Student: The target is the nitrogen-fixing NifU domain protein from Planctomycetia: MIDQLYCDEILDLARNSPHRGDLNHPDLLACLSNPLCGDELTIALKLAPPENPDDTDPDHRRIEAFRFVGHGCAISQAAVELLAEHLEGRTLAEARAFGERDLLDLLGLPLTPARLKCGLLGLRALKRALDAEARDRGRPS

The starting binder is a nanobody: EVQLVESGGGLVQAGESLRLSCAASGSIADAIRLGWYRQPPGKQREGVAAIRDSGRTFYAESVKGRFAISKANAKNTVYLQMNSLRPEDTAVYYCKVEFRDGNYWGQGTQVTVSS

Tutor: Every structure and binding effect we discuss is computed, and none is measured.

Student: Numbering sequentially along each chain, the first design is I32->L/R33->F/A50->H/R52->V. In CDR1, I32 rests on target L106, while R33 hydrogen-bonds to target Y6 and pairs with E9. In CDR2, A50 grazes target L5 and E9, and R52 engages target E9, L82 and the L106 backbone. Do these edits impair binding?

Tutor: Yes, predicted binding is severely impaired, and no reliable complex emerges. Removing both salt bridges to target E9 is a plausible cause, though the four edits can't be separated. The starting binder remains our template.

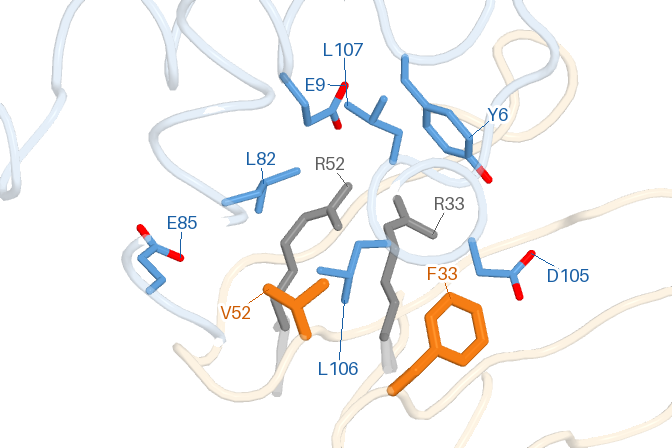
R52->V and R33->F near target Y6, E9, L82 and L106, with old side chains gray, new ones orange and target residues blue. Throughout, dashed lines are the polar contacts of just the one model drawn; only those that persist from model to model count as bonds in the text.

Student: T57, in CDR2, has no lasting contact with the target. Is the binder improved by T57->K?

Tutor: It appears not; predicted binding hardly changes. Lysine finds no steady partner either, so a positive charge here seems to add little. We keep threonine.

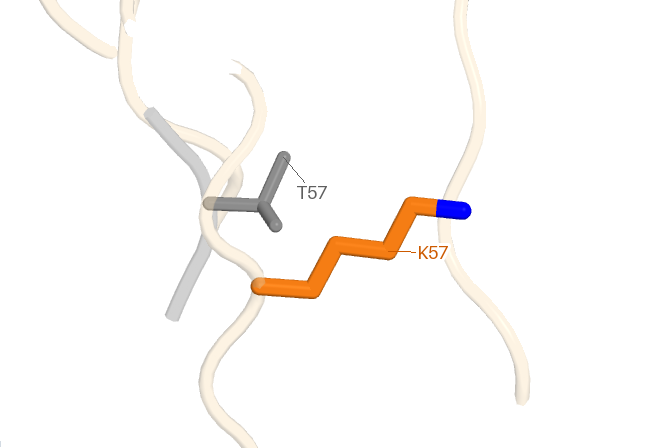
T57->K, with no target residue near enough to draw.

Student: E98, in CDR3, hydrogen-bonds to target Y6. With E98->L, does the binder become less sticky?

Tutor: No, it is predicted to become stickier, and this becomes the template. Leucine only brushes target D105 and G108. The binder's framework Q44 gains contact with target M1, while binder R33 loses its hydrogen bond to target Y6. These contacts don't clearly explain the gain.

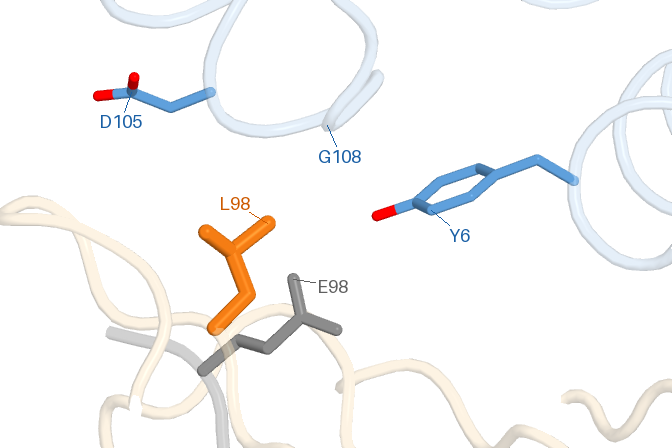
E98->L with target Y6, D105 and G108.

Student: R56, in CDR2, forms salt bridges with target D12 and E85, hydrogen-bonds to the D12 and N16 backbones, and leans on L13. Where does R56->Y land relative to the template?

Tutor: Above it in predicted binding, so tyrosine is carried forward. It lies against target E9, L13 and P18 and hydrogen-bonds to D12. Binder R52 gives up target L82 and L106 for a salt bridge with E85, and binder F58 trades target L13 for L5. A ring probably suits this partly nonpolar patch, with the neighboring arginine taking over the freed glutamate.

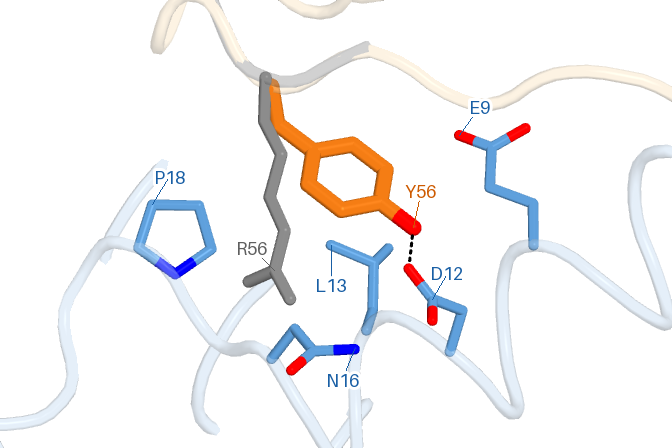
R56->Y with target E9, D12, L13, N16 and P18, the old binder laid onto the new pose.

Student: Y56->F removes the hydroxyl from that ring, which sits by target E9, D12, L13 and P18. Verdict?

Tutor: Neutral, as modelled. Phenylalanine meets target P18 and E85 and loses the bond to D12. Elsewhere, binder I32, R33 and R52 pick up target D105, D3 and L82, respectively. The hydroxyl seems dispensable, perhaps because these shifts compensate. The template keeps tyrosine.

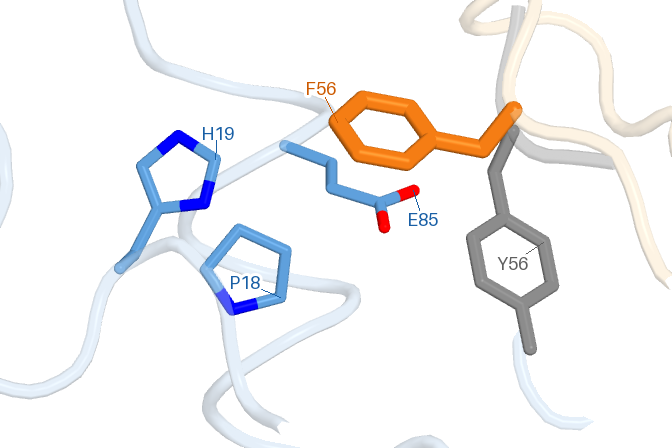
Y56->F with target P18, H19 and E85, the old binder laid onto the new pose.

Student: A50->N/R52->N/S54->T/F58->Y falls entirely within CDR2. A50 skims target L5 and E9; R52 pairs with target E9 and E85 and touches L13; S54 meets target P18; and F58 covers target L5, D8, E9 and D12. What's the binding verdict?

Tutor: Unfavorable: much weaker predicted binding, with no convincing placement on the target. Asparagine can't replace arginine's charge or reach, which may matter, but any of the four edits could contribute.

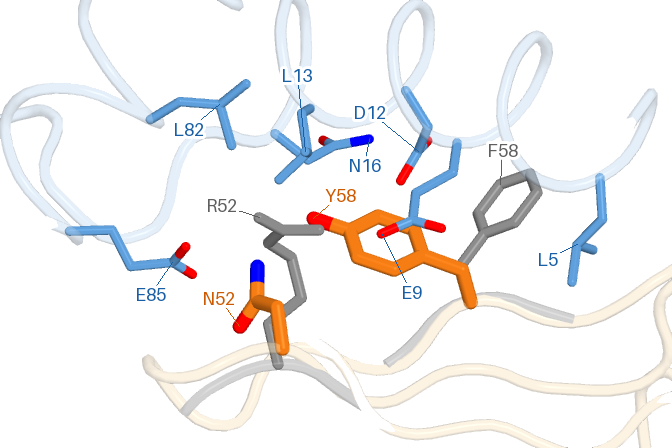
F58->Y and R52->N, laid onto the template's pose, near target L5, E9, D12 and E85.

Student: Does F58->L alone, replacing the ring over target L5, D8, E9 and D12, impair binding?

Tutor: Yes, the predicted loss is large, and the binding position becomes uncertain. Leucine is hydrophobic too, so this stretch of target helix probably needs the broad, flat face of a ring.

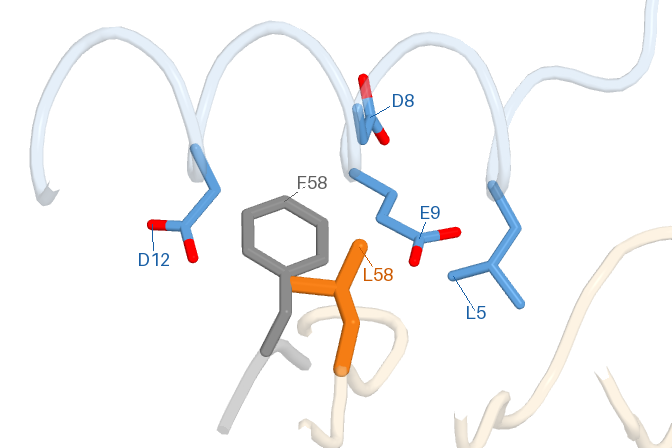
F58->L beside target L5, D8, E9 and D12.

Student: R33 lies against target Y6 and forms a salt bridge with E9. Is the binder improved by R33->W?

Tutor: It appears not; predicted binding worsens. Tryptophan contacts target L5 and Y6 and hydrogen-bonds to E9, but the salt bridge is gone, as is the one between binder R52 and target E85. Extra bulk apparently doesn't repay the lost charge pairing.

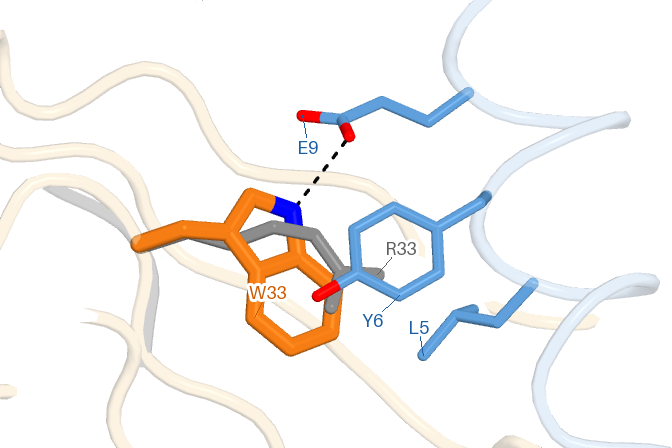
R33->W with target L5, Y6 and E9, the old binder laid onto the new pose.

Student: F58->H changes the ring facing target L5, D8, E9 and D12. Does the binder become less sticky?

Tutor: Yes, less sticky in the prediction, though the drop is smaller than with leucine. Histidine touches the same four residues, while binder Y56 loses contact with target E9. A flat ring may preserve the fit, with a smaller, more polar one packing less well.

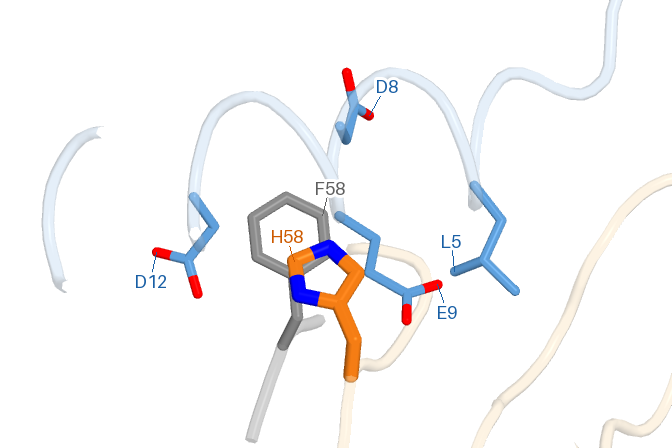
F58->H beside target L5, D8, E9 and D12.

Student: S54 sits against target P18. Where does S54->N land relative to the template?

Tutor: Below it, as computed. Asparagine hydrogen-bonds to target E85, and binder R52 loses its packing and salt bridge with that glutamate. The new bond seems to displace a more valuable one, so serine stays.

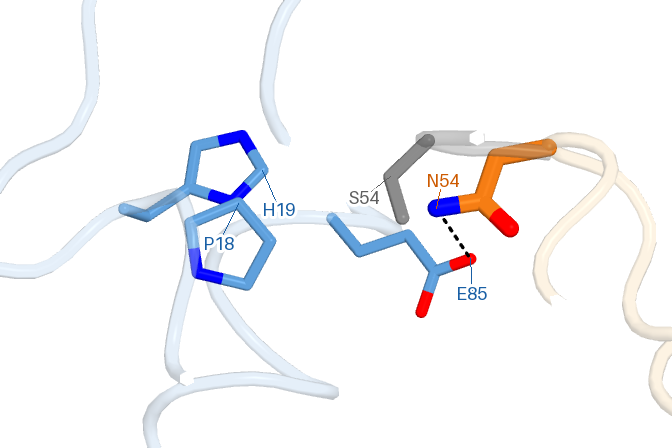
S54->N with target P18, H19 and E85.

Student: Consider I32->F/R52->Y/F58->I/R100->P. I32 now just grazes target E85, R52 bridges target E9 and E85, and F58 covers the target helix from L5 to D12. R100, in CDR3, lies against the like-charged target R90. Verdict?

Tutor: Strongly detrimental in the prediction, with no dependable binding mode. Losing both the R52 salt bridges and the F58 ring could explain it, and proline might distort CDR3, but the individual effects are unresolved.

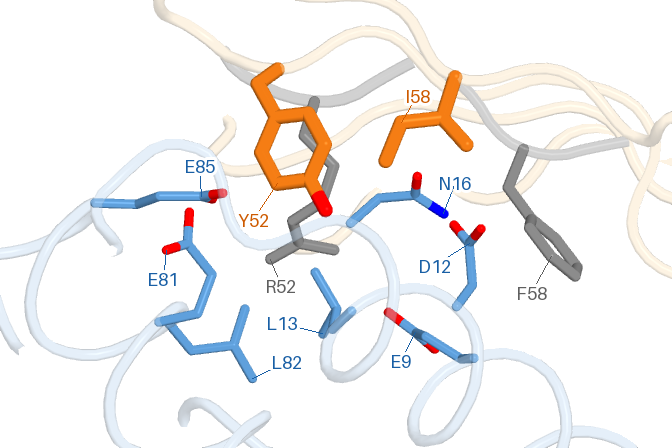
R52->Y and F58->I near target E9, D12, L13 and E85.

Student: In R33->S/R52->S/S54->D/Y56->F, both outgoing arginines pair with target E9, and R52 also with target E85. S54 and Y56 both touch target P18. What's the binding verdict?

Tutor: Unfavorable: binding is expected to be far weaker, and the binder has no clear place on the target. Y56->F alone is neutral, so suspicion falls on the others, which remove two positive charges and add a negative one opposite an acidic surface.

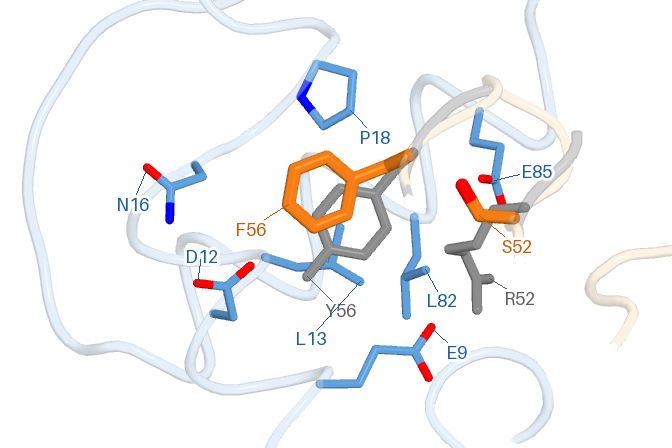
Y56->F and R52->S, laid onto the template's pose, near target E9, D12, P18 and E85.

Student: Does R33->P alone, replacing the arginine on target Y6 and E9, impair binding?

Tutor: Yes, predicted binding falls sharply, leaving no trustworthy complex. Proline lacks arginine's charge and can't donate a hydrogen bond as tryptophan does. It may also bend CDR1 out of shape.

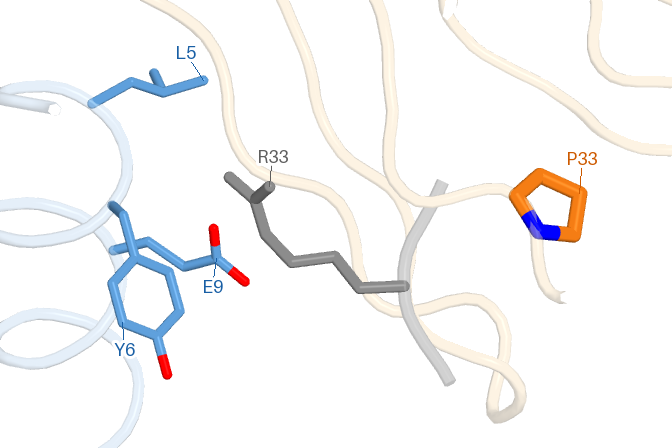
R33->P, laid onto the template's pose, with target L5, Y6 and E9.

Student: Take I32->R/Y59->I/L98->E/R100->Y. I32 brushes target E85, and Y59, in CDR2, brushes target L5. L98 now has no steady partner, and R100 sits against target R90. Is the binder improved?

Tutor: It appears so: predicted binding is stronger, and all four edits enter the template. Binder R32 rests on target L106 and hydrogen-bonds to its backbone, while binder Y100 lies against target H86 and L106. I59 still only skims target L5, the restored E98 has no stable contact, and binder K96 loses a salt bridge with target D3. Relieving the repulsion between arginines and adding packing around target L106 probably help, but no single edit can take the credit.

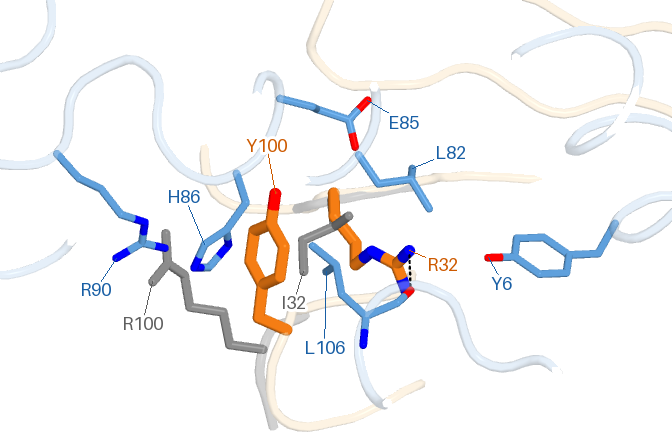
R100->Y and I32->R near target E85, H86, R90 and L106.

Student: For A50->Y/R52->V/F58->Y/Y100->E, A50 is near target L5 and E9, R52 pairs with target E9 and E85, F58 covers target L5, D8, E9 and D12, and Y100 meets target H86 and L106. Does the binder become less sticky?

Tutor: Yes, far less sticky by prediction, with no settled arrangement to inspect. Lost salt bridges, crowding at position 50 and lost packing at 100 are all candidates. Tyrosine at 58 can't be judged separately.

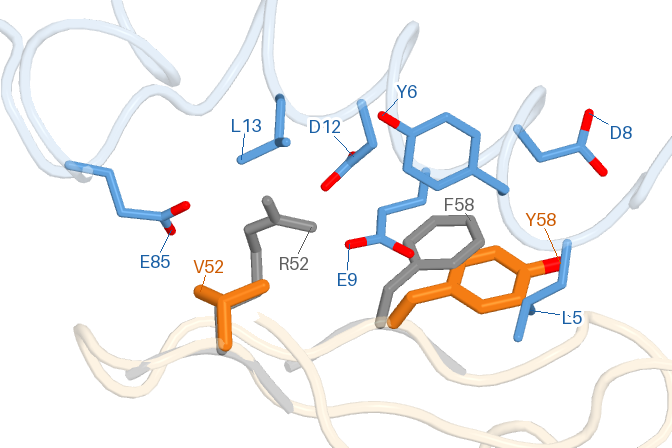
F58->Y and R52->V, laid onto the template's pose, near target L5, E9, D12 and E85.

Student: R52 touches target L13 as well as bridging E9 and E85. Where does R52->K land relative to the template?

Tutor: Far below it in predicted binding, without a credible docked structure. Positive charge alone seems insufficient. Arginine's longer side chain and broad, branched tip can probably hold two glutamates in a way that lysine's single amino group cannot.

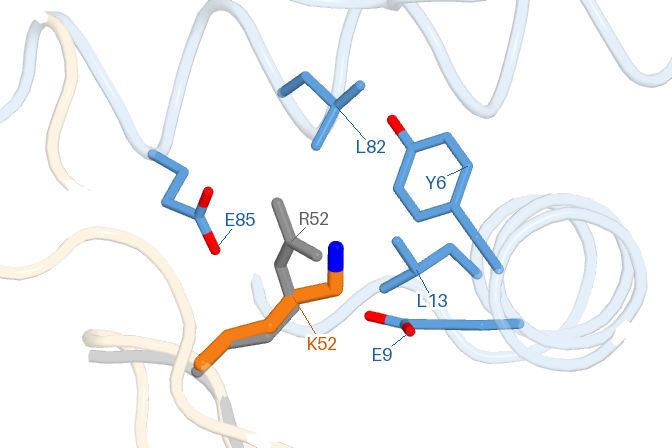
R52->K, laid onto the template's pose, with target E9, L13 and E85.

Student: In S54->K/Y56->W/F58->P/Y100->H, the old S54 lightly contacts target P18, H19 and E85. Y56 and F58 cover the target surface around E9 and D12, and Y100 rests on target H86 and L106. Verdict?

Tutor: Highly detrimental, as modelled, and no well-defined complex forms. Three aromatic contacts change at once. Proline at 58 is a reasonable suspect given that position's sensitivity, though this design doesn't isolate it.

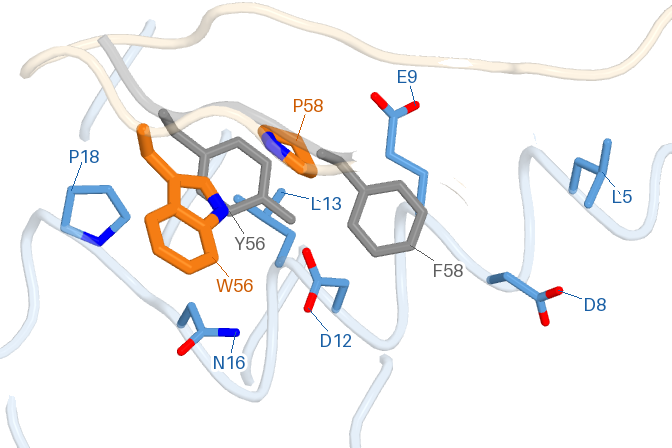
Y56->W and F58->P near target L5, E9, D12, L13 and P18.

Student: F58->N puts an amide in place of the ring on target L5, D8, E9 and D12. What's the binding verdict?

Tutor: Unfavorable: much weaker predicted binding, and no reliable pose. Three of those target residues are acidic, yet a small polar side chain doesn't suit them. Their carbon portions, with target L5, probably form a shelf for the ring.

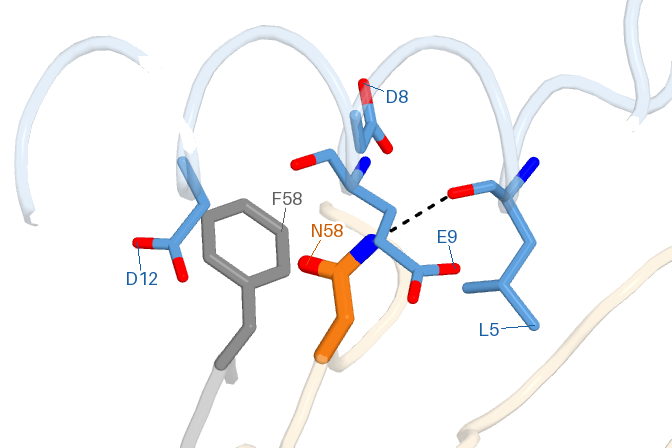
F58->N beside target L5, D8, E9 and D12.

Student: Which design is best overall?

Tutor: The template carrying I32->R/R56->Y/Y59->I/R100->Y, with position 98 back to its original glutamate. It is predicted to bind far better than the start, and its interface is modelled with confidence: EVQLVESGGGLVQAGESLRLSCAASGSIADARRLGWYRQPPGKQREGVAAIRDSGYTFIAESVKGRFAISKANAKNTVYLQMNSLRPEDTAVYYCKVEFYDGNYWGQGTQVTVSS

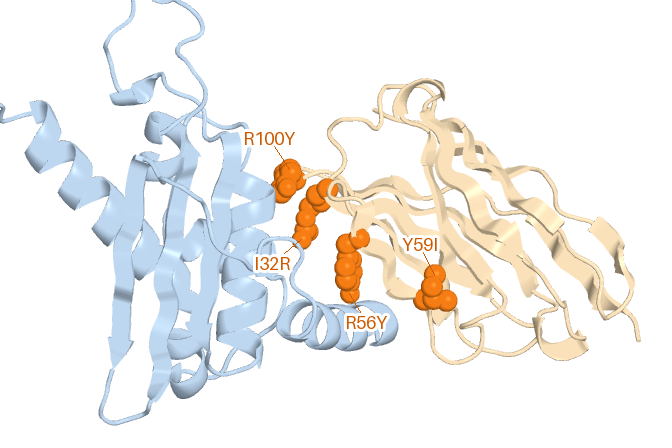
The whole final complex, with the target pale blue, the binder pale orange and side chains that differ from the start as orange spheres.

Student: What does this target want from a binder?

Tutor: The predictions favor precisely placed arginines alongside aromatic rings. Binder R33 and R52 share target E9, with R52 also reaching target E85, and binder F58 covers target L5, D8, E9 and D12. Every single replacement tried at those three positions weakens predicted binding.

At binder position 56, they favor tyrosine or phenylalanine near target P18. Binder R32 and Y100 extend the interface around target L106, though their support comes from a combined design. Framework Y37 and Q44 touch target D3 and M1, but their importance is untested.

The predictions argue against lysine at 52, tryptophan or proline at 33, and smaller or more polar side chains at 58. They also favor keeping serine at 54 over asparagine, which appears to compete with R52 for target E85.